# An antibody Fv against a Treponema DUF2442 protein

The target was a DUF2442 domain-containing protein from Treponema, possibly a single domain of the full protein. Its site combined helical segments bearing tyrosine, proline and methionine with a loop rich in aspartate.

Target sequence: MNSVWTVKNVKPLNGYRLLLTFEQGVKKIFDMKPYLEYPMYKPLADVSLFNSVCTNGQTAVWNDDIDIAPETLYENGVLYIEN

Starting Fv: VH: EVQLVESGAEVKKPGSSVKVSCKASGGTFNTLRLSWVRQAPGQGLEWMGGIMPRYGLANYAQKFQGRVTITADRSTSTVYMELSGLRSEDTAVYYCARLRFAWFRKRRNLWGRGTLVTVSS VL: QSVLTQPPSASGTPGQRVTISCSGSSSKVDRSNFYWYQQLPGTAPKLLIYRNDNRESGVPDRFSGSKSGTSASLAISGLRSEDEADYYCATLDIKTSQIVFGGGTKLTVL

Modelled complex:
Amino acid sequence: MNSVWTVKNVKPLNGYRLLLTFEQGVKKIFDMKPYLEYPMYKPLADVSLFNSVCTNGQTAVWNDDIDIAPETLYENGVLYIEN
Amino acid sequence: EVQLVESGAEVKKPGSSVKVSCKASGGTFNTLRLSWVRQAPGQGLEWMGGIMPRYGLANYAQKFQGRVTITADRSTSTVYMELSGLRSEDTAVYYCARLRFAWFRKRRNLWGRGTLVTVSS
Amino acid sequence: QSVLTQPPSASGTPGQRVTISCSGSSSKVDRSNFYWYQQLPGTAPKLLIYRNDNRESGVPDRFSGSKSGTSASLAISGLRSEDEADYYCATLDIKTSQIVFGGGTKLTVL
């Protein structure tokens, strides 16, 4: 069963932000910039690596070393409504 | 399959340093986030620090900050832990371990057999 | 930084269900994910439970994990003599990227 925070799609935006589409179609923008100060996320300061983000069908993943909990993305993301 | 083998047991004097190695075989070294965990006799597990070999990025527990250095040699698939200013309370079994906490990857937790470092006068 | 508190010991008789608690003190920014390790005498630790309630491959289903707020619990049903071991909870503190182990619980099977 998919959770409400299952990440169906992720798109990197300028300024180390993510546009996320969750299971039920809810879209949120998540600001990754504060997390780049955390040791485990410091490699994402490399824009080429940051922009390589994709979903594995459950959450945002950059590579085998770096992913993030979908609950964090969902709970701390800001609702995005397309016009 | 990845295996982790630590270097052999050592006896050290107080105030000296020890450098323990951990060789990884049978897997992709660059995707191994490796940690050092120690256990004093009759005591619990204590995380000392870890390294992401792909980036050469080490991170240390606050207790060991300034005394521990963790490095990786990608050409030999080996991680090193050096602990300085040894005291008798540093007597412990030292493990290298894969403790990856990645959200959605299959994770085989891997531990070396440990190596005893004894600090005695 | 974060501290994980476990009871130093627990006991049960064969066939019973026992629980081991793990209480964290850091709860403010991100959700905590708890991990459970079993250490049999004379061996390296072995992962039982990852991300609160997921069993590692090869772990019997009589082992289960749960989380409530900043606390976690390991339950062992159908207790067996081979379950006699030390059990550790652990968490990753995302902000510091540090791994924290609990003090450990010695489980005795009577």

Residues are numbered sequentially along each chain, not by an antibody convention. All structures and outcomes here came from computation, and none was measured by experiment. Each candidate was made from, and compared with, the best design so far, called the working design.

## The aspartate loop and the patch around target M40

The first candidate combined heavy-chain R54→Y with light-chain L92→S. The arginine had formed a salt bridge with target D65, and the leucine had rested against target M40. The result was likely a poorer binder than the working design. Neither new residue kept a steady contact, and heavy-chain Y55 lost its hydrogen bond to target N63. New backbone hydrogen bonds to target D65 apparently did not compensate.

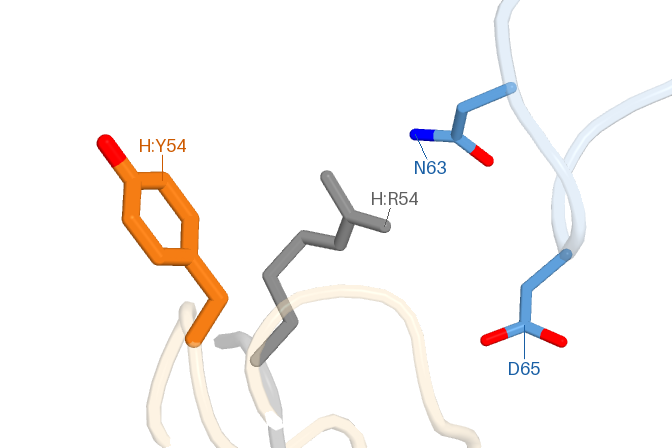
Heavy-chain R54→Y near target N63 and D65, with the old side chain gray, the new one orange and target residues blue. In every panel, a dashed line is a polar contact in that particular model; the text counts only contacts that most of the models share.

Next came heavy-chain W103→F with light-chain S97→M. The tryptophan had covered target T59, A69 and P70, while the serine had touched target P39 and M40 and hydrogen-bonded to the M40 backbone. Predicted binding was far looser. Phenylalanine kept a backbone hydrogen bond to target D67 but no longer reached T59 or P70, and methionine lost the serine's hydrogen bond. Either the smaller ring or the missing hydroxyl could have been responsible.

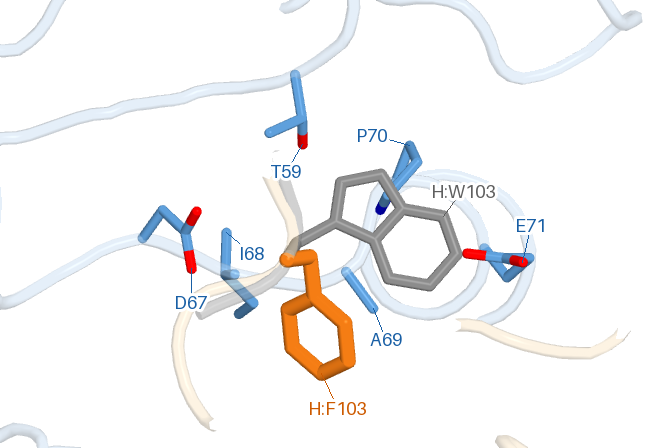
Heavy-chain W103→F among target T59, D67, I68, A69 and P70.

Heavy-chain R100→P was tried with light-chain D30→R/S97→D. R100 had hydrogen-bonded to the backbone of target D64, D30 had grazed target Y35 and T72, and S97 had held target P39 and M40. When these mutations were modeled, the complex was destabilized. The proline and the new arginine made no steady contact, and the new aspartate touched only target P39. Light-chain L92 also left target M40, so disruption of that patch was a plausible cause.

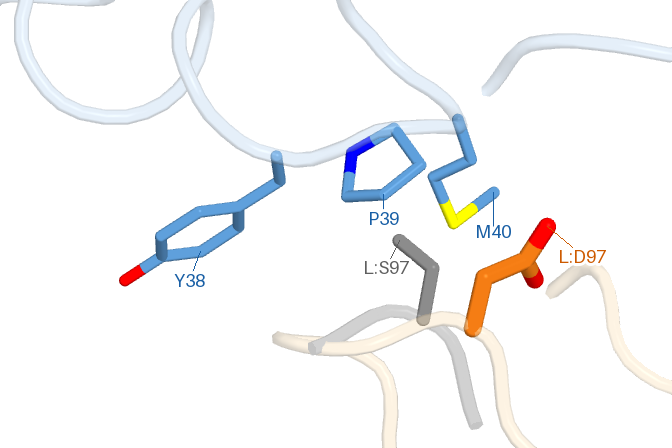
Light-chain S97→D beside target Y38, P39 and M40.

Light-chain L92→T, on its own, replaced the leucine lying against target M40. Our calculations indicated that it was roughly neutral toward complex formation, and it was not kept. The M40 contact disappeared, as did the salt bridge from heavy-chain R54 to target D65, while heavy-chain K106 reached target D64. Neither lost interaction seemed indispensable.

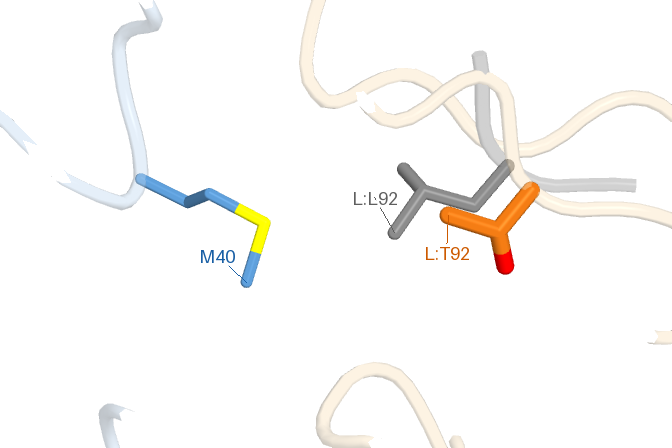
Light-chain L92→T beside target M40.

## The aromatic contacts of the heavy chain

In heavy-chain T31→K/F104→Y, the threonine had only brushed target D64 and D65, whereas the phenylalanine had leaned on target N56 and Q58. This candidate was likely on par with the working design, which stayed unchanged. Lysine remained peripheral, and tyrosine kept the N56 contact and a backbone hydrogen bond to target D67. The added charge and hydroxyl apparently found little to do.

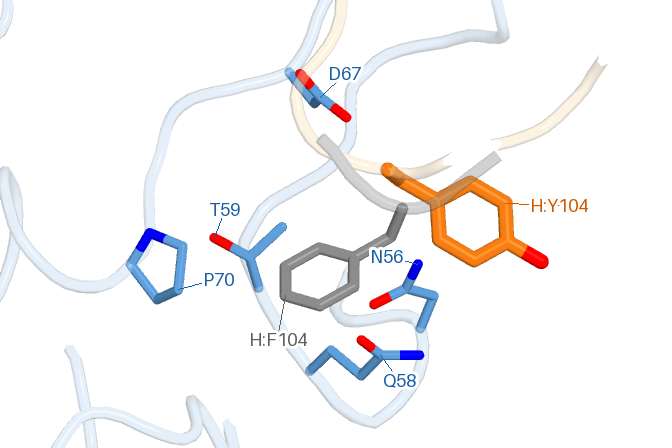
Heavy-chain F104→Y near target N56, Q58 and D67.

Heavy-chain Y55→M came with light-chain K95→Y/S97→Y. Y55 had contacted target P43 and I66 and hydrogen-bonded to target N63. K95 had lain against target Y38, and S97 against target P39 and M40. Computed binding was far looser than for the working design. The complex could not be modeled reliably, so no new contacts were available to explain the result.

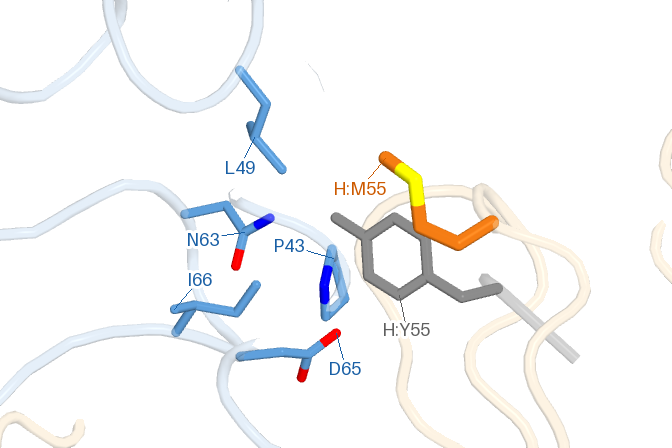
Heavy-chain Y55→M with target P43, L49, N63 and I66.

Another candidate joined heavy-chain F104→R to light-chain R31→P/I94→V. F104 had touched target N56 and Q58, R31 had skimmed target E75, and I94 had met target Y38. The modeled complex was stabilized, and this became the working design. The new arginine lay against target V61 and formed a salt bridge with D64, the valine touched target Y35 as well as Y38, and the proline had no steady partner. A positive charge plausibly suited the acidic loop, although no single mutation could be credited.

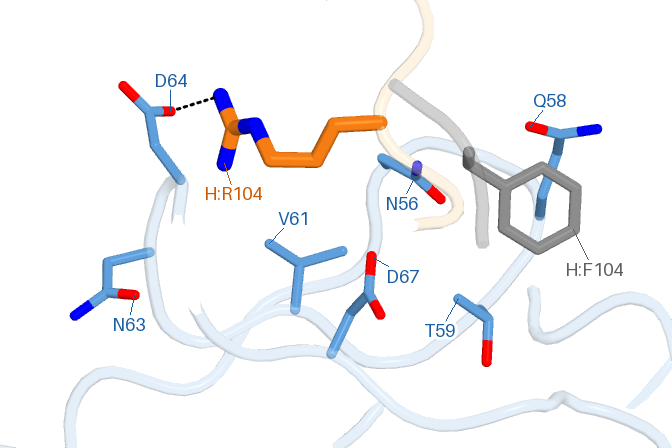
Heavy-chain F104→R with target N56, Q58, V61, D64 and D67.

## Between target M40 and P43

Heavy-chain M52→F replaced a methionine that now touched target M40 and P43. Our calculations indicated that it disfavored complex formation. The ring contacted target M40 and D65 but not P43, and heavy-chain Y55 came away from target I66. A flexible side chain probably fitted this space better than a rigid ring.

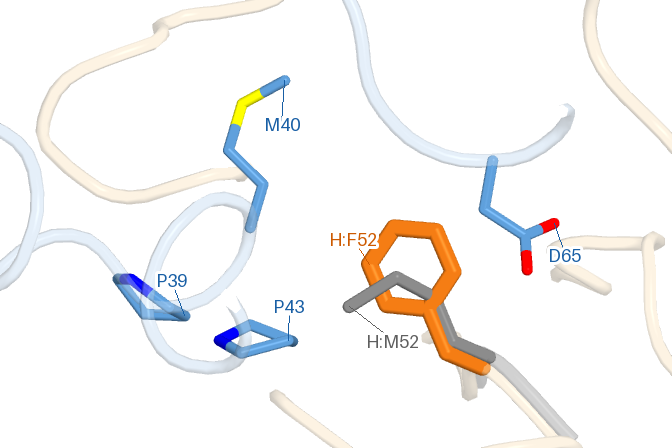
Heavy-chain M52→F among target P39, M40, P43 and D65.

Heavy-chain M52→F was then combined with light-chain K28→Y/P31→R, at positions that had no steady hold on the target. This was likely a poorer binder than the working design. Phenylalanine again traded target P43 for D65, and neither light-chain replacement found a partner. The ring alone could have accounted for the result, which therefore said little about the other mutations.

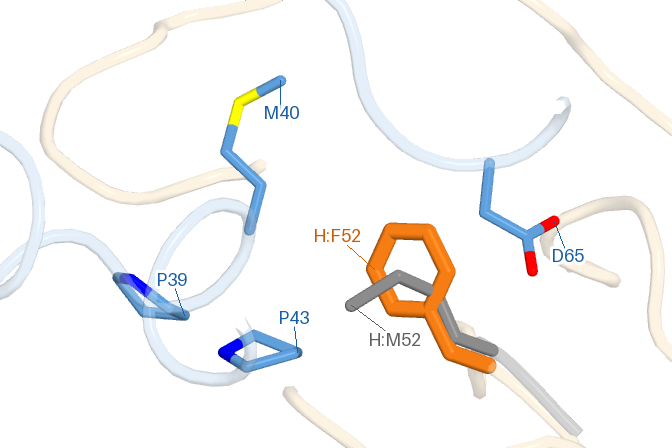
Heavy-chain M52→F in the combined candidate, with target P39, M40, P43 and D65.

## Charges around target D64, D65 and D67

Heavy-chain T31→L/R108→E changed a threonine that now rested on target D64 and an arginine with no steady target contact. It produced tighter predicted binding, and both mutations were carried forward. Leucine only grazed target D65, and glutamate made no steady contact. Elsewhere, heavy-chain L32 and M52 reached target D64 and D65, respectively, and heavy-chain W103 gained a backbone hydrogen bond to target N56, while heavy-chain R104 lost its salt bridge. The benefit may have been indirect, since the new side chains' own contacts did not explain it.

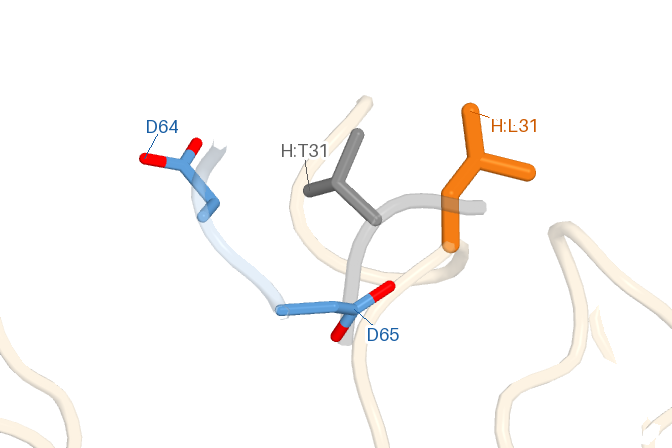
Heavy-chain T31→L near target D64 and D65.

In heavy-chain R54→K/A102→D, the arginine had touched target N63 and paired with D65, and the alanine had sat at the edge of target D67. When the pair was modeled, the complex was destabilized. Lysine hardly reached the arginine's partners, and the new aspartate lay close to target D67. Shorter reach and repulsion between like charges were both reasonable explanations.

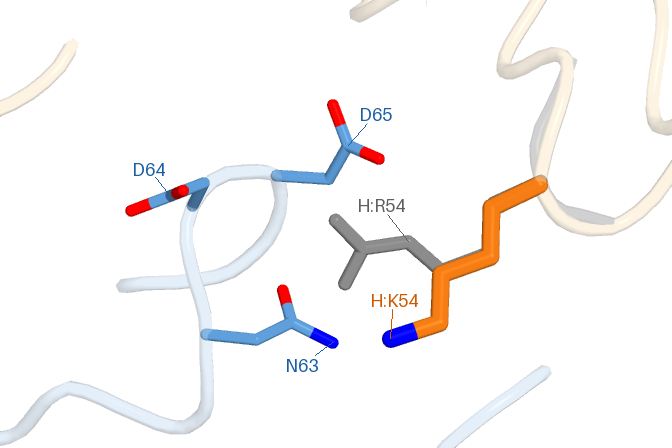
Heavy-chain R54→K near target N63, D64 and D65.

Heavy-chain M52→F/R104→H altered the methionine spanning target M40, P43 and D65 and the arginine hydrogen-bonded to the backbone of target D64. By our calculations, this disfavored complex formation. Histidine contacted target V61 and D64 and hydrogen-bonded to D67, while phenylalanine once more lost target P43. Because M52→F had been unfavorable alone, the histidine could not be judged separately.

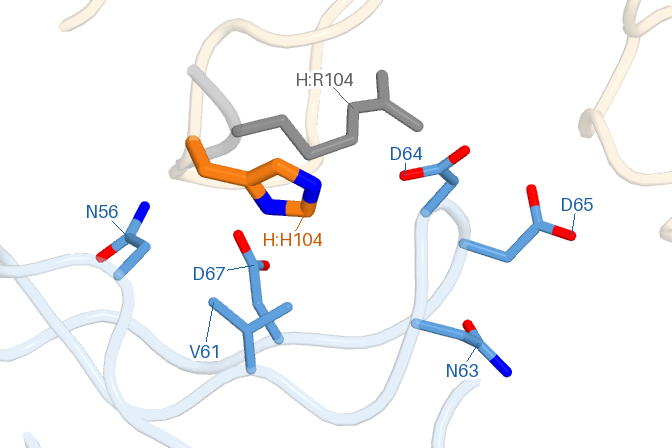
Heavy-chain R104→H with target V61, D64 and D67.

## The light chain and the target's helices

Light-chain P31→L/N33→G/S97→G followed. P31 had by now settled against target E71, T72 and E75, N33 had brushed target A69 and E71, and S97 had retained its hold on target P39 and M40. The candidate was likely a far poorer binder than the working design. L31 and G33 made no steady contact, G97 scarcely reached target P39, and light-chain V29 let go of target Y35. The glycines may have loosened the loops as well as removing side chains.

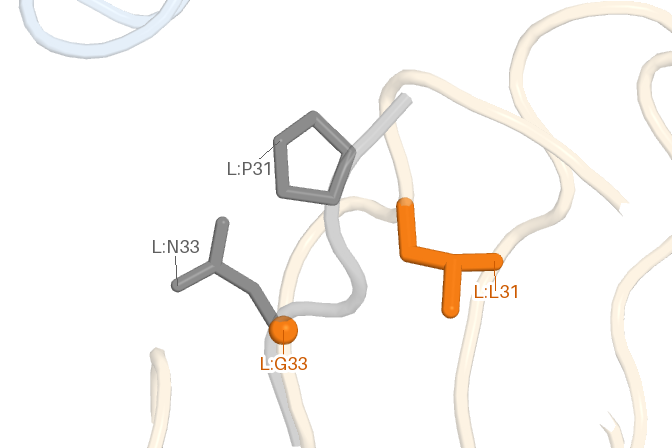
Light-chain P31→L/N33→G, with the old binder laid onto the new pose and no target residue close enough to draw.

Heavy-chain R105→T was paired with light-chain S97→F. The arginine had only skimmed target N56, whereas the serine had hydrogen-bonded to the backbone of target M40. Predicted binding was far looser. Threonine had no steady partner, and phenylalanine touched M40 without the hydrogen bond or the contact with target P39. Heavy-chain M52 and N59 also lost contacts nearby, suggesting that a bulky residue here disturbed both chains.

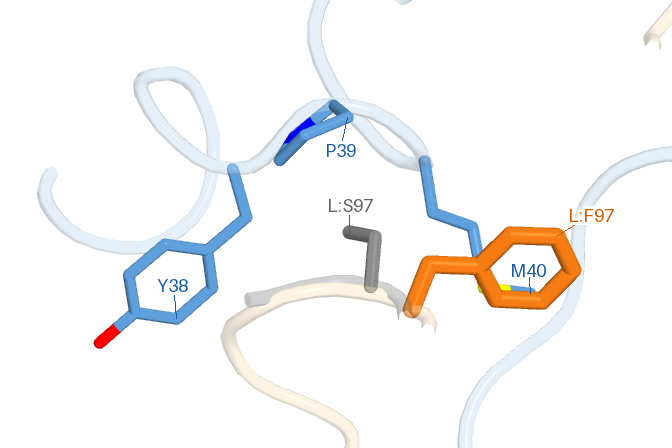
Light-chain S97→F beside target Y38, P39 and M40.

Heavy-chain R54→L/R98→K came with light-chain K95→L. R54 had engaged target N63 and D65, R98 had lacked a steady contact, and K95 had lain along target Y38. The modeled complex was greatly destabilized. L95 still touched Y38, but L54 and K98 held nothing, and heavy-chain M52, Y55 and N59 lost target M40, I66 and P39, respectively. The losses clustered in CDR-H2, which pointed toward R54→L without isolating it.

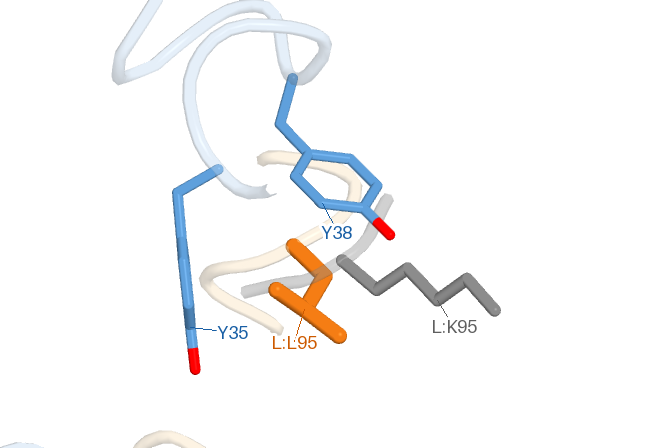
Light-chain K95→L beside target Y35 and Y38.

## The heavy-chain rim

Heavy-chain R100→P was now tried alone, at an arginine that no longer had a steady target contact. Our calculations indicated that it favored complex formation, and it entered the working design. Proline made no steady contact either, but heavy-chain W103 exchanged its hydrogen bond to target N56 for one to E71, and heavy-chain R104 shifted from target D64 toward V61 and the N63 backbone. Proline probably acted by shaping CDR-H3. Its earlier appearance in a poorer candidate showed how companion mutations, or a different background, could hide a useful change.

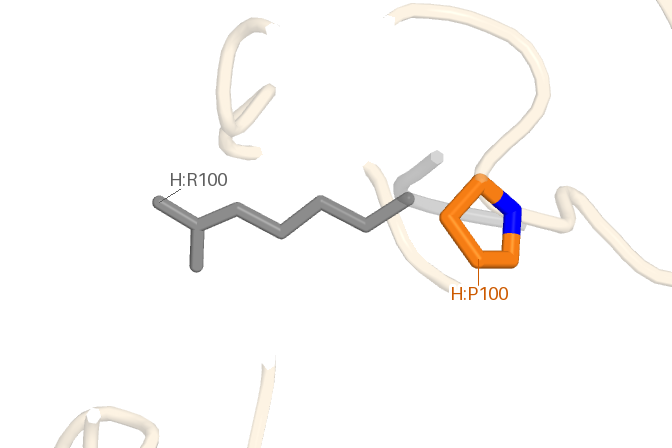
Heavy-chain R100→P, with no target residue close enough to draw.

Heavy-chain L32→I changed a leucine resting on target D64. It was likely on par with the working design and was not adopted. Isoleucine only brushed target D64 and D65, and heavy-chain R54 and K106 lost their packing against target N63 and D64, respectively. These contacts seemed to matter little.

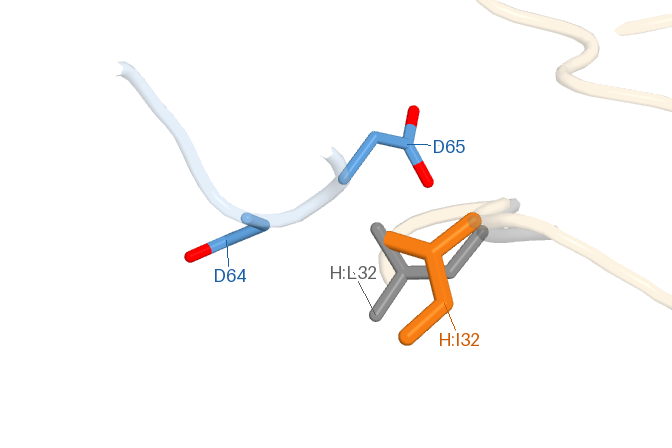
Heavy-chain L32→I near target D64 and D65.

## The whole interface

The best design carried heavy-chain T31→L/R100→P/F104→R/R108→E and light-chain R31→P/I94→V. It was predicted to bind far better than the starting Fv, and its interface was modeled with confidence.

Final Fv: VH: EVQLVESGAEVKKPGSSVKVSCKASGGTFNLLRLSWVRQAPGQGLEWMGGIMPRYGLANYAQKFQGRVTITADRSTSTVYMELSGLRSEDTAVYYCARLPFAWRRKRENLWGRGTLVTVSS VL: QSVLTQPPSASGTPGQRVTISCSGSSSKVDPSNFYWYQQLPGTAPKLLIYRNDNRESGVPDRFSGSKSGTSASLAISGLRSEDEADYYCATLDVKTSQIVFGGGTKLTVL

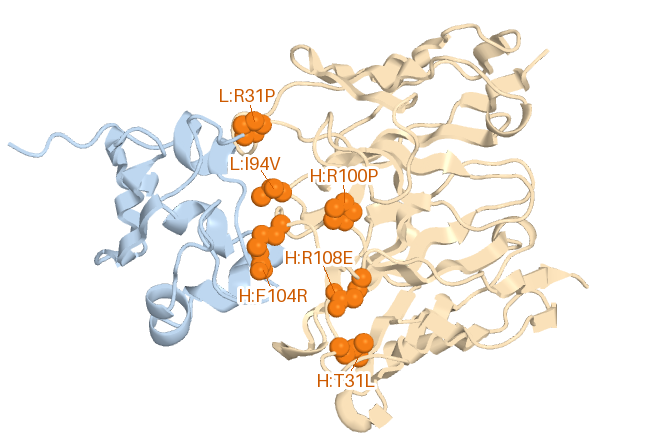
The final complex, with the target pale blue, the binder pale orange and side chains that differ from the start as orange spheres.

Along the target's acidic loop, the predictions favored a large aromatic residue flanked by long basic ones. Heavy-chain W103 covered target Q58, T59, A69 and P70, while heavy-chain R104 and K106 formed salt bridges with target D67 and D64, respectively. Proline was favored at heavy-chain 100, probably for loop shape. Arginine also appeared preferable at heavy-chain 54, beside target N63, although its salt bridge was absent from the final model.

Around target P39, M40 and P43, the predictions favored flexible methionine at heavy-chain 52 and the retention of heavy-chain Y55 and the small, hydrogen-bonding light-chain S97. Compact nonpolar residues completed the interface, with light-chain V94 against target Y35, Y38, M40 and Y41, and light-chain P31 against target E71, T72 and E75.

The clearest change to avoid was phenylalanine at heavy-chain 52, which was disfavored even alone. The predictions also went against every candidate that replaced light-chain S97 or heavy-chain R54, shrank heavy-chain W103, or placed an acid at heavy-chain 102 beside target D67, though each of those changes was tested only alongside others.